The target is an AbrB/MazE/SpoVT family DNA-binding domain-containing protein from Gammaproteobacteria, possibly a single domain of it. The binder is a nanobody of 123 residues.

Target sequence: MKLRIKDNSIRLRLTRGEVDMLRDDGVVAATTGFPGGRQLRYRVESSPASVNPAAFLSDNAVTVRLPESTVASWATSEQVSMPGEQVLDDGSQLKILVEKDFACLTEREEEDESDMFPHPEAGSGNC

Starting nanobody: EVQLVESGGRLVRTGGSLRLSCAASGFTFRDYEMGWFRQAPGKEREVVAAIEAESGWTTHASFVKGRFTISRDNAKNTVYLQMNSLKPEDTAVYYCAANAQDSGSYSSSKWYWGQGTQVTVSS

Predicted starting complex, target first:
Amino acid sequence: MKLRIKDNSIRLRLTRGEVDMLRDDGVVAATTGFPGGRQLRYRVESSPASVNPAAFLSDNAVTVRLPESTVASWATSEQVSMPGEQVLDDGSQLKILVEKDFACLTEREEEDESDMFPHPEAGSGNC
Amino acid sequence: EVQLVESGGRLVRTGGSLRLSCAASGFTFRDYEMGWFRQAPGKEREVVAAIEAESGWTTHASFVKGRFTISRDNAKNTVYLQMNSLKPEDTAVYYCAANAQDSGSYSSSKWYWGQGTQVTVSS
């Protein structure tokens, strides 16, 4: 599972197996380890109590909660992306994007901004 | 031995108010997302409101927004649903529920359910 945080936005990309786990088990999670036995957890949840996509931060975990019906339809369709927005306490918006992780150009995974250096494969199709 | 016990359901008139309570035991209450759901005869169970454990963030279904308010008291291990401006369409069995996956496990998402309490709104 890939996590990207940029400004006030969160993107999670799930492999086929992770989409299946989210559909079947209601949760899929990953961890990044740090020194001192600390870790960052990040997870996606399919929840019957969710009305709209929302993200939550605990001590060491980022959680994105999605409506159960939305996950069910998305997981079995050709739809790639599940977008959402969450209005925060100060009135600002957190952009949420959960999407299927398809094989694409390897550059896309790390450098994908318009003001970045050109890709080595400039002029080829992109995903 | 997770136990969720709803109370406060009864017959009320249209426009009336009612407060539901759910007493929880068998888990560390403050660590769990809590929710209220309802099921009317011949309908599927639907979310009414939910309250996140750590942030206290609340979500309300659009059909009850502005009329119902979820709250929790972690000192009493209790979640509440304040129901105002009741309508005949609010007639249902109301269920308290707890999200077990907030226990910090990578295990499957699981929800524990109470027995339900009947709310009946007469015209």

The site on the target spans strands that display Arg41, Arg43, Phe56 and Arg65. It also takes in a small nonpolar loop patch at Pro48 and Ala49, and an acidic stretch of helix at Asp24 and Asp25.

All structures and effects on binding described here are computed estimates, presumably reasonable but not measured. Residues are numbered sequentially along each chain, not by an antibody scheme. Each trial edits the parent sequence, meaning the best design so far, and is compared with it.

## Trial 1: Ser108

Is binding tighter or looser after editing serine 108 to arginine in CDR3, the nanobody's third binding loop?

Prediction: Tighter. Serine only rests against the target's Asp25. Arginine keeps that contact and adds hydrogen bonds to the backbone of target Asp24 and Asp25, so a long, positive hydrogen-bond donor seems to suit this acidic stretch. Elsewhere, binder Trp57 meets target Ala54 and binder Gln101 bonds to target Arg65, while binder Tyr106 leaves target Arg41. The edit is carried forward.

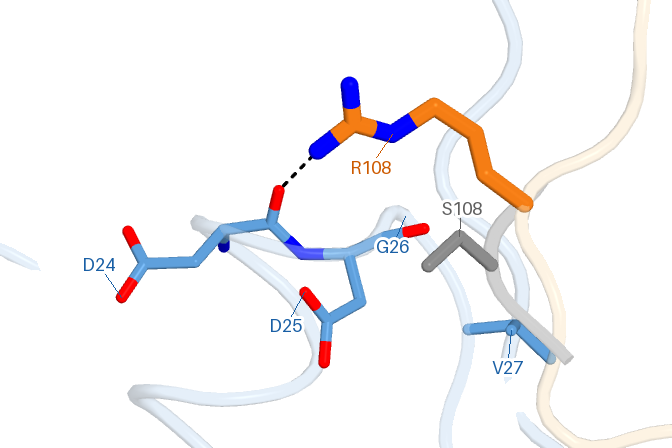
Serine 108 to arginine beside target Asp24 and Asp25, with the old side chain gray, the new one orange and target residues blue. The close-ups each come from a single predicted structure, whose polar contacts are dashed; a bond that most other predictions lack is treated as absent in the text.

## Trial 2: Gly104

Does editing glycine 104 to arginine, also in CDR3, make a worse binder than the parent sequence?

Prediction: No, it is expected to bind better. Glycine only grazes the target's Arg41 and Arg43, whereas the new side chain lies against Arg41. Although both are positive, arginines can pack through their long stems and flat ends, which may explain the gain. Binder Glu54 also picks up a hydrogen bond to target Ser58. The edit is kept.

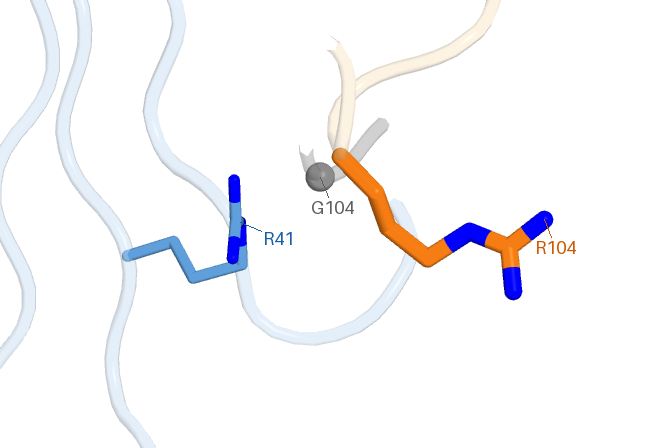
Glycine 104 to arginine, with target Arg41.

## Trial 3: Arg104

If the edit arginine 104 to glutamate goes into the binder, is the complex more or less stable?

Prediction: Less stable. An acid might seem a natural partner for the target's Arg41, but glutamate finds no lasting contact. The packing on Arg41 disappears, as does the bond from binder Glu54 to target Ser58. Packing appears to matter more here than opposite charge. Arg104 stays.

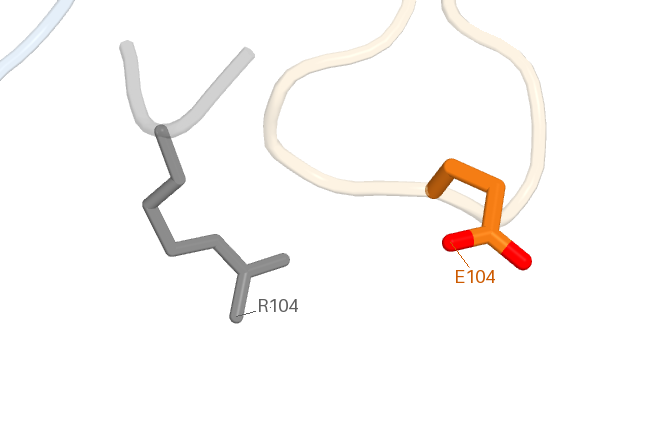
Arginine 104 to glutamate, with the old binder laid onto the new pose and no target residue near enough to draw.

## Trial 4: Tyr106

Tighter or looser binding after editing tyrosine 106 to threonine in CDR3?

Prediction: Tighter. The tyrosine ring sits against target Ala29, while threonine only brushes target Val27. Binder Ser103 gains a hydrogen bond to target Arg41, though binder Glu52 loses its salt bridge to target Arg65. Threonine's own contact does not explain the gain, but removing the ring may let the loop settle better. The edit joins Arg104 and Arg108 in the parent sequence.

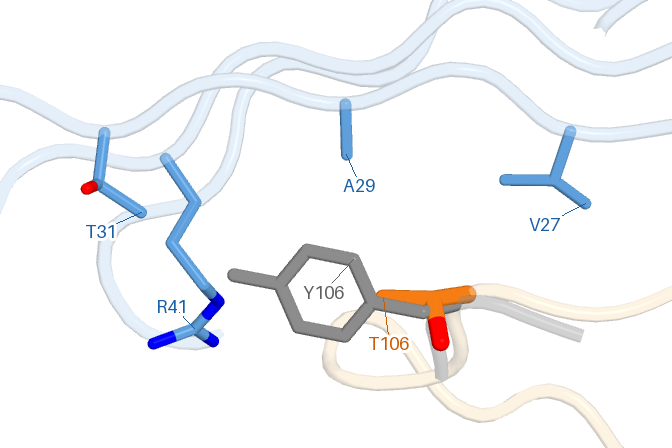
Tyrosine 106 to threonine, with target Val27, Ala29, Thr31 and Arg41.

## Trial 5: Trp57

Is the nanobody a worse binder after editing tryptophan 57 to phenylalanine in CDR2?

Prediction: Yes, it is expected to bind worse. Tryptophan covers the target's Ala54, Phe56 and Gln86 and hydrogen-bonds to the backbone of its Val87. Phenylalanine is smaller, has no ring nitrogen to donate a bond, and retains only the Gln86 contact. Binder Ser103 also loses a bond to target Arg41, and a new salt bridge from binder Glu33 to target Arg65 apparently cannot compensate. Trp57 stays.

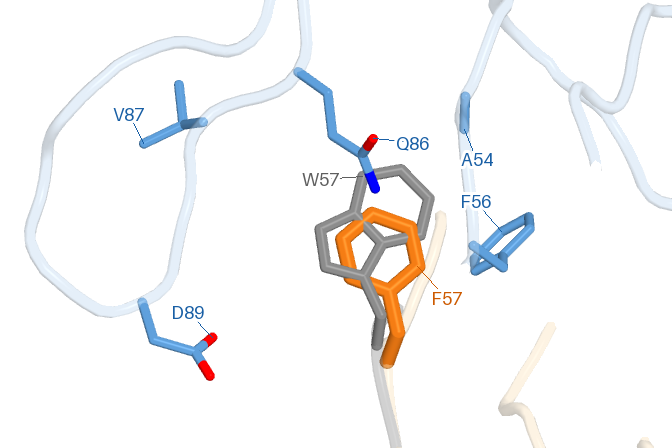
Tryptophan 57 to phenylalanine, with target Ala54, Phe56, Gln86 and Val87.

## Trial 6: Thr59

Does the complex become more or less stable with the CDR2 edit threonine 59 to phenylalanine?

Prediction: Far less stable. Threonine lightly touches the target's Ala49 and Val51. With phenylalanine, the binder cannot be placed reliably on the target, so there are no new contacts to interpret. One possibility is that the ring is too large for the space beside this target loop. The edit is dropped.

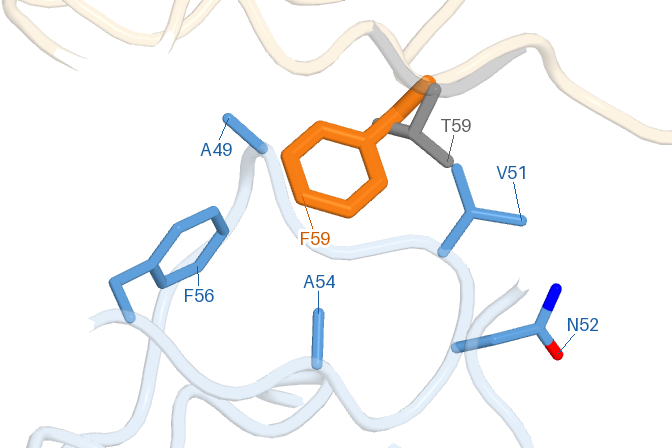
Threonine 59 to phenylalanine, with the variant laid onto the earlier design's pose near target Ala49, Val51 and Phe56.

## Trial 7: Trp111

Is binding tighter or looser after editing tryptophan 111 to valine in CDR3?

Prediction: Much looser. Tryptophan lies against the target's Pro48 and Ala49, and the valine variant has no dependable bound arrangement. Proline rings pack well on aromatic faces, and a short, branched side chain probably cannot supply that surface. Trp111 stays.

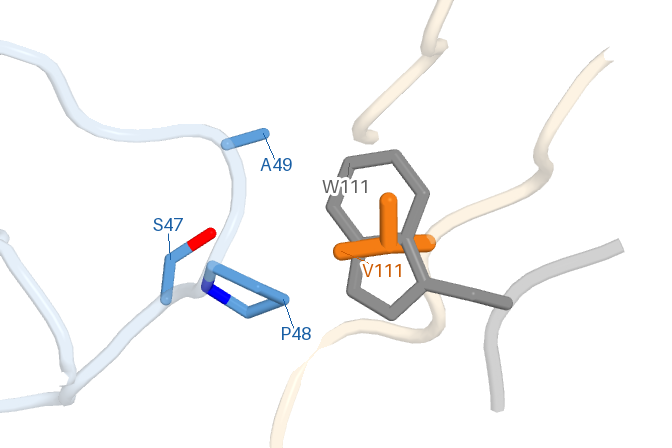
Tryptophan 111 to valine, with target Ser47, Pro48 and Ala49.

## Trial 8: Ser103

Does editing serine 103 to histidine in CDR3 leave a worse binder than the parent sequence?

Prediction: No, modelled binding is about the same. Serine makes backbone hydrogen bonds with target Arg41 and Arg43, plus a further bond to Arg41. Histidine keeps the Arg43 link and gives up Arg41, instead touching the target's Phe56, Ser58 and Thr63 and bonding to Thr63. Binder Glu33 also gains a salt bridge to target Arg65. Gains and losses seem to cancel, and Ser103 is retained.

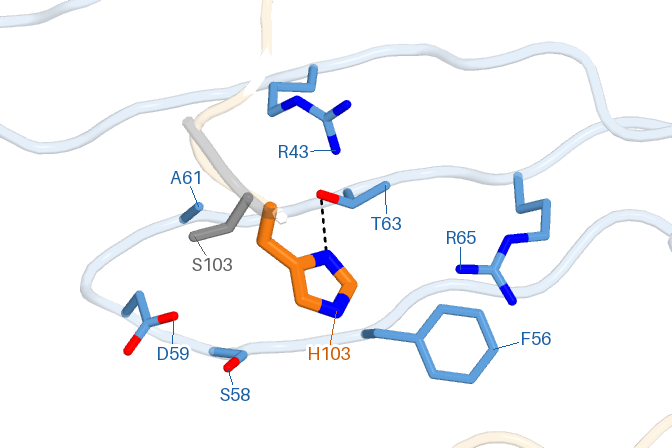
Serine 103 to histidine, with target Arg43, Phe56, Ser58 and Thr63.

## Trial 9: Arg108

If the binder takes the edit arginine 108 to threonine, is the complex more or less stable?

Prediction: Far less stable. In the parent sequence, this CDR3 arginine bonds to the backbone of target Arg23 and Asp24, lies against and pairs backbones with target Asp25, and forms a salt bridge with target Glu68. Threonine scarcely reaches Asp25. Like the original serine, it presumably lacks the length and charge for this spot.

Binder Ser103 and Ser105 also lose bonds to target Arg41 and Arg43, respectively. New contacts from binder Thr59 to target Val51 and binder Gln101 to target Glu45 do not make up the difference. Arg108 stays.

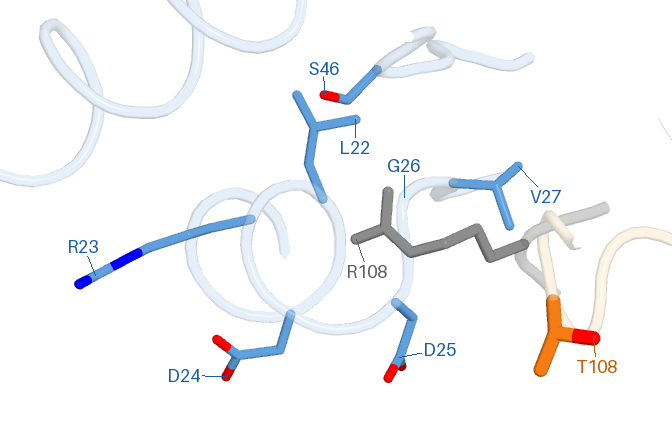
Arginine 108 to threonine, with target Arg23, Asp24 and Asp25.

## Trial 10: Trp111

Tighter or looser binding after editing tryptophan 111 to threonine?

Prediction: Much looser. The parent's ring covers target Pro48 and Ala49, whereas this variant yields no trustworthy placement. Threonine is shaped like valine but more polar, so their shared result suggests that losing the broad ring is the problem. The edit is dropped.

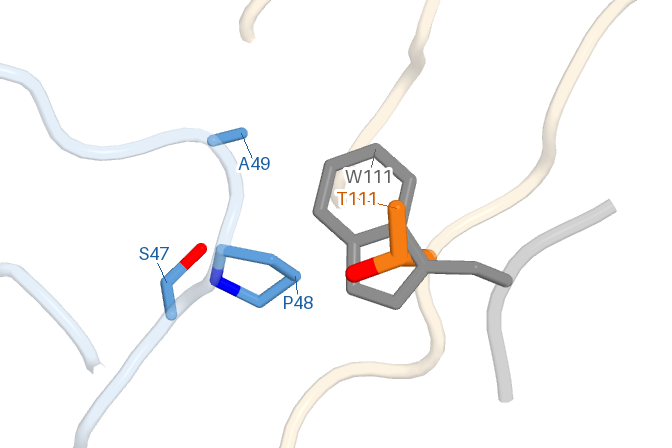
Tryptophan 111 to threonine, with target Ser47, Pro48 and Ala49.

## Trial 11: Glu33

Is the nanobody a worse binder after editing glutamate 33 to aspartate in CDR1?

Prediction: No, it is expected to bind about as well. Glutamate only skims the target's Ser47, Ala49 and Arg65, while the shorter aspartate forms a salt bridge with Arg65. The bridge brings no clear benefit, perhaps because pairing the charges costs them favorable contact with water. Glu33 is retained.

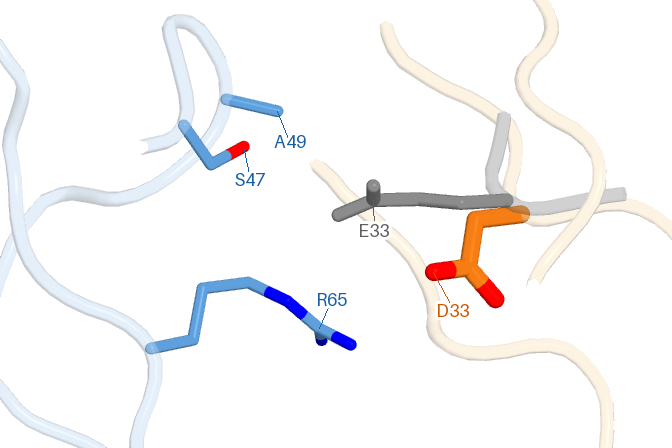
Glutamate 33 to aspartate, with target Ser47, Ala49 and Arg65.

## Trial 12: Asp102

Is the complex more or less stable with the CDR3 edit aspartate 102 to glutamate?

Prediction: Far less stable. Binder Asp102 forms a salt bridge with target Arg43 in the starting design, but in the parent sequence it makes only glancing contact, as does glutamate. The contacts do not explain the loss. The shorter acid may help hold the loop's shape. Asp102 stays.

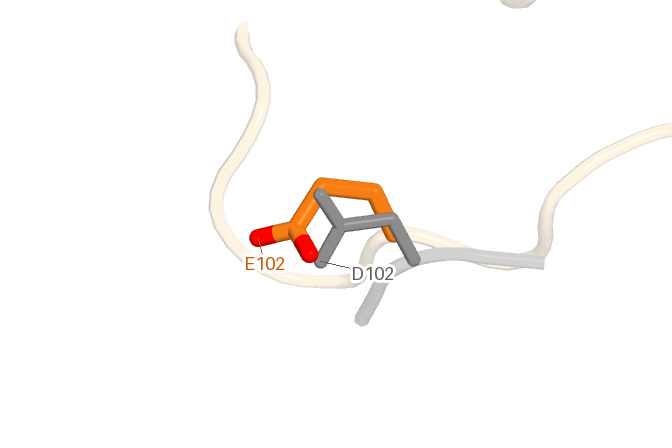
Aspartate 102 to glutamate, with no target residue close enough to draw.

## Trial 13: Ser105

Does binding tighten or loosen after editing serine 105 to aspartate in CDR3?

Prediction: It loosens greatly. Serine has a backbone hydrogen bond with target Arg43, whereas aspartate holds no steady contact despite its complementary charge. Binder Arg108 also loses its salt bridge to target Glu68, although binder Glu52 regains one with target Arg65. The acid may disturb how CDR3 lies on the target. The edit is dropped.

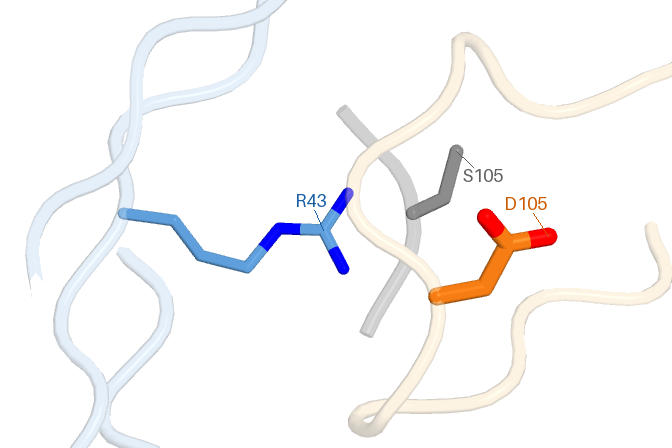
Serine 105 to aspartate, with target Arg43.

## Trial 14: Ser105

Does editing serine 105 to lysine make a worse binder than the parent sequence?

Prediction: No, computed binding is about the same. Lysine preserves serine's backbone hydrogen bond with target Arg43. Taken with aspartate, this suggests that the position can accept quite different side chains provided the backbone bond survives. Ser105 is retained.

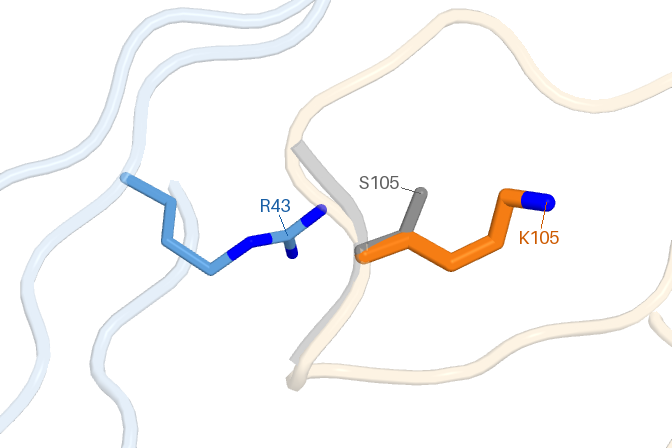
Serine 105 to lysine, with target Arg43.

## Trial 15: Trp111

If the edit tryptophan 111 to phenylalanine goes into the binder, is the complex more or less stable?

Prediction: Far less stable. As with valine and threonine, no reliable bound structure emerges, so the new contacts are unknown. An aromatic ring alone is apparently insufficient. Tryptophan's larger double ring may be needed to cover target Pro48 and Ala49, to support CDR3, or both. Trp111 stays.

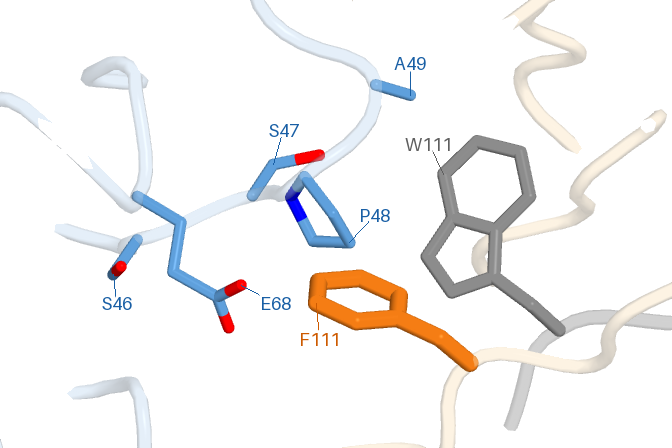
Tryptophan 111 to phenylalanine, with target Ser47, Pro48, Ala49 and Glu68.

## Trial 16: Thr106

Tighter or looser binding after editing threonine 106 to phenylalanine?

Prediction: Looser. Threonine's faint touch on target Val27 gives way to packing on target Ala29, as seen with tyrosine. Binder Ser103 loses hydrogen bonds to target Arg41 and Arg43, binder Arg108 exchanges one kind of bond to the backbone of target Asp25 for another, and binder Glu33 gains a salt bridge to target Arg65. Both rings tried here seem to gain their packing at the expense of nearby CDR3 bonds. Thr106 stays.

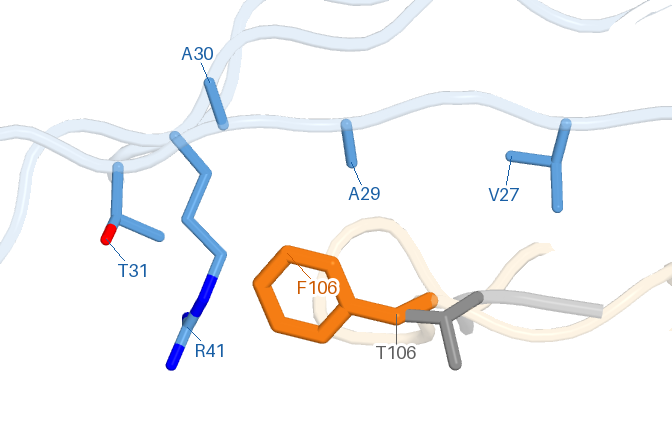
Threonine 106 to phenylalanine, with target Val27, Ala29 and Arg41.

## Trial 17: Glu54

Is the nanobody a worse binder after editing glutamate 54 to valine in CDR2?

Prediction: No, it is expected to bind about the same. Glutamate hydrogen-bonds to target Ser58 but sits near the like charge of target Asp59. Valine only grazes Ser58. Losing a bond and relieving a repulsion plausibly offset each other. Glu54 is retained.

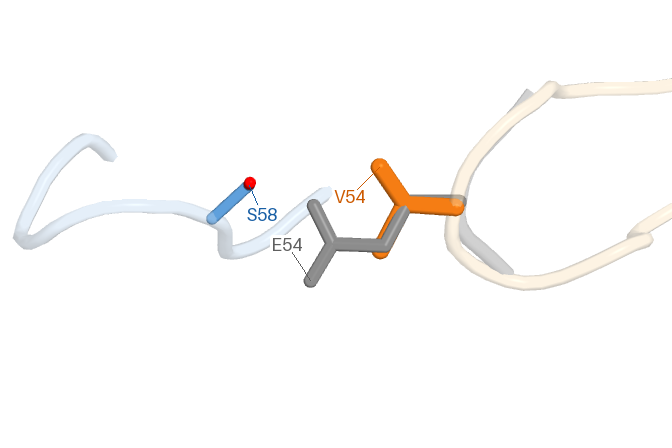
Glutamate 54 to valine, with target Ser58.

## What this target wants from a binder

The best design combines serine 108 to arginine, glycine 104 to arginine and tyrosine 106 to threonine. It is predicted to bind far better than the start, and its interface is modelled with confidence.

Final sequence: EVQLVESGGRLVRTGGSLRLSCAASGFTFRDYEMGWFRQAPGKEREVVAAIEAESGWTTHASFVKGRFTISRDNAKNTVYLQMNSLKPEDTAVYYCAANAQDSRSTSRSKWYWGQGTQVTVSS

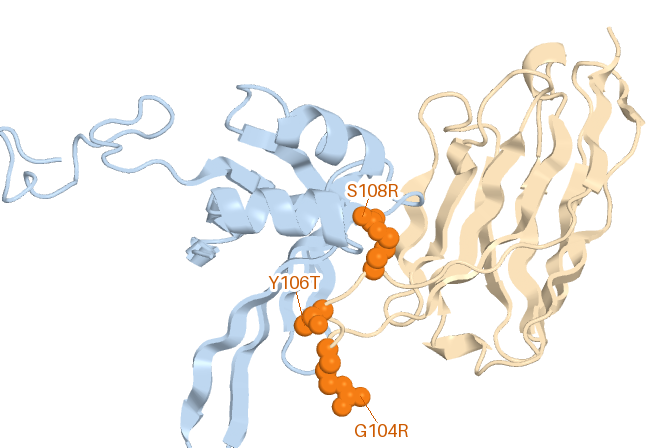
The whole final complex, with the target pale blue, the binder pale orange and the side chains that differ from the start as orange spheres.

The predictions favor a long, positive arginine at binder position 108, reaching the target's backbone at Arg23 to Asp25 and the charge of its Glu68. They also favor tryptophan at binder positions 57 and 111. Trp57 supplies a broad surface near target Phe56 and a hydrogen bond to target Val87, while Trp111 covers target Pro48 and Ala49 alongside the binder's framework residues Phe37 and Val47.

Along CDR3, the predictions favor preserving backbone bonds to the target strand that carries Arg41 and Arg43. Serine or histidine serves at binder position 103, and serine or lysine at 105. Aspartate is preferred at 102, arginine at 104 and the small threonine at 106, even though none is a main contact in the final complex. Binder positions 33 and 54 tolerate the edits tried.

In the binder, the predictions argue against shrinking either tryptophan or Arg108, placing a bulky ring at 59 or 106, putting an acid at 104 or 105, and lengthening Asp102. The target's arginines do not automatically reward added negative charge, and an extra contact appears to help only if it does not cost more elsewhere.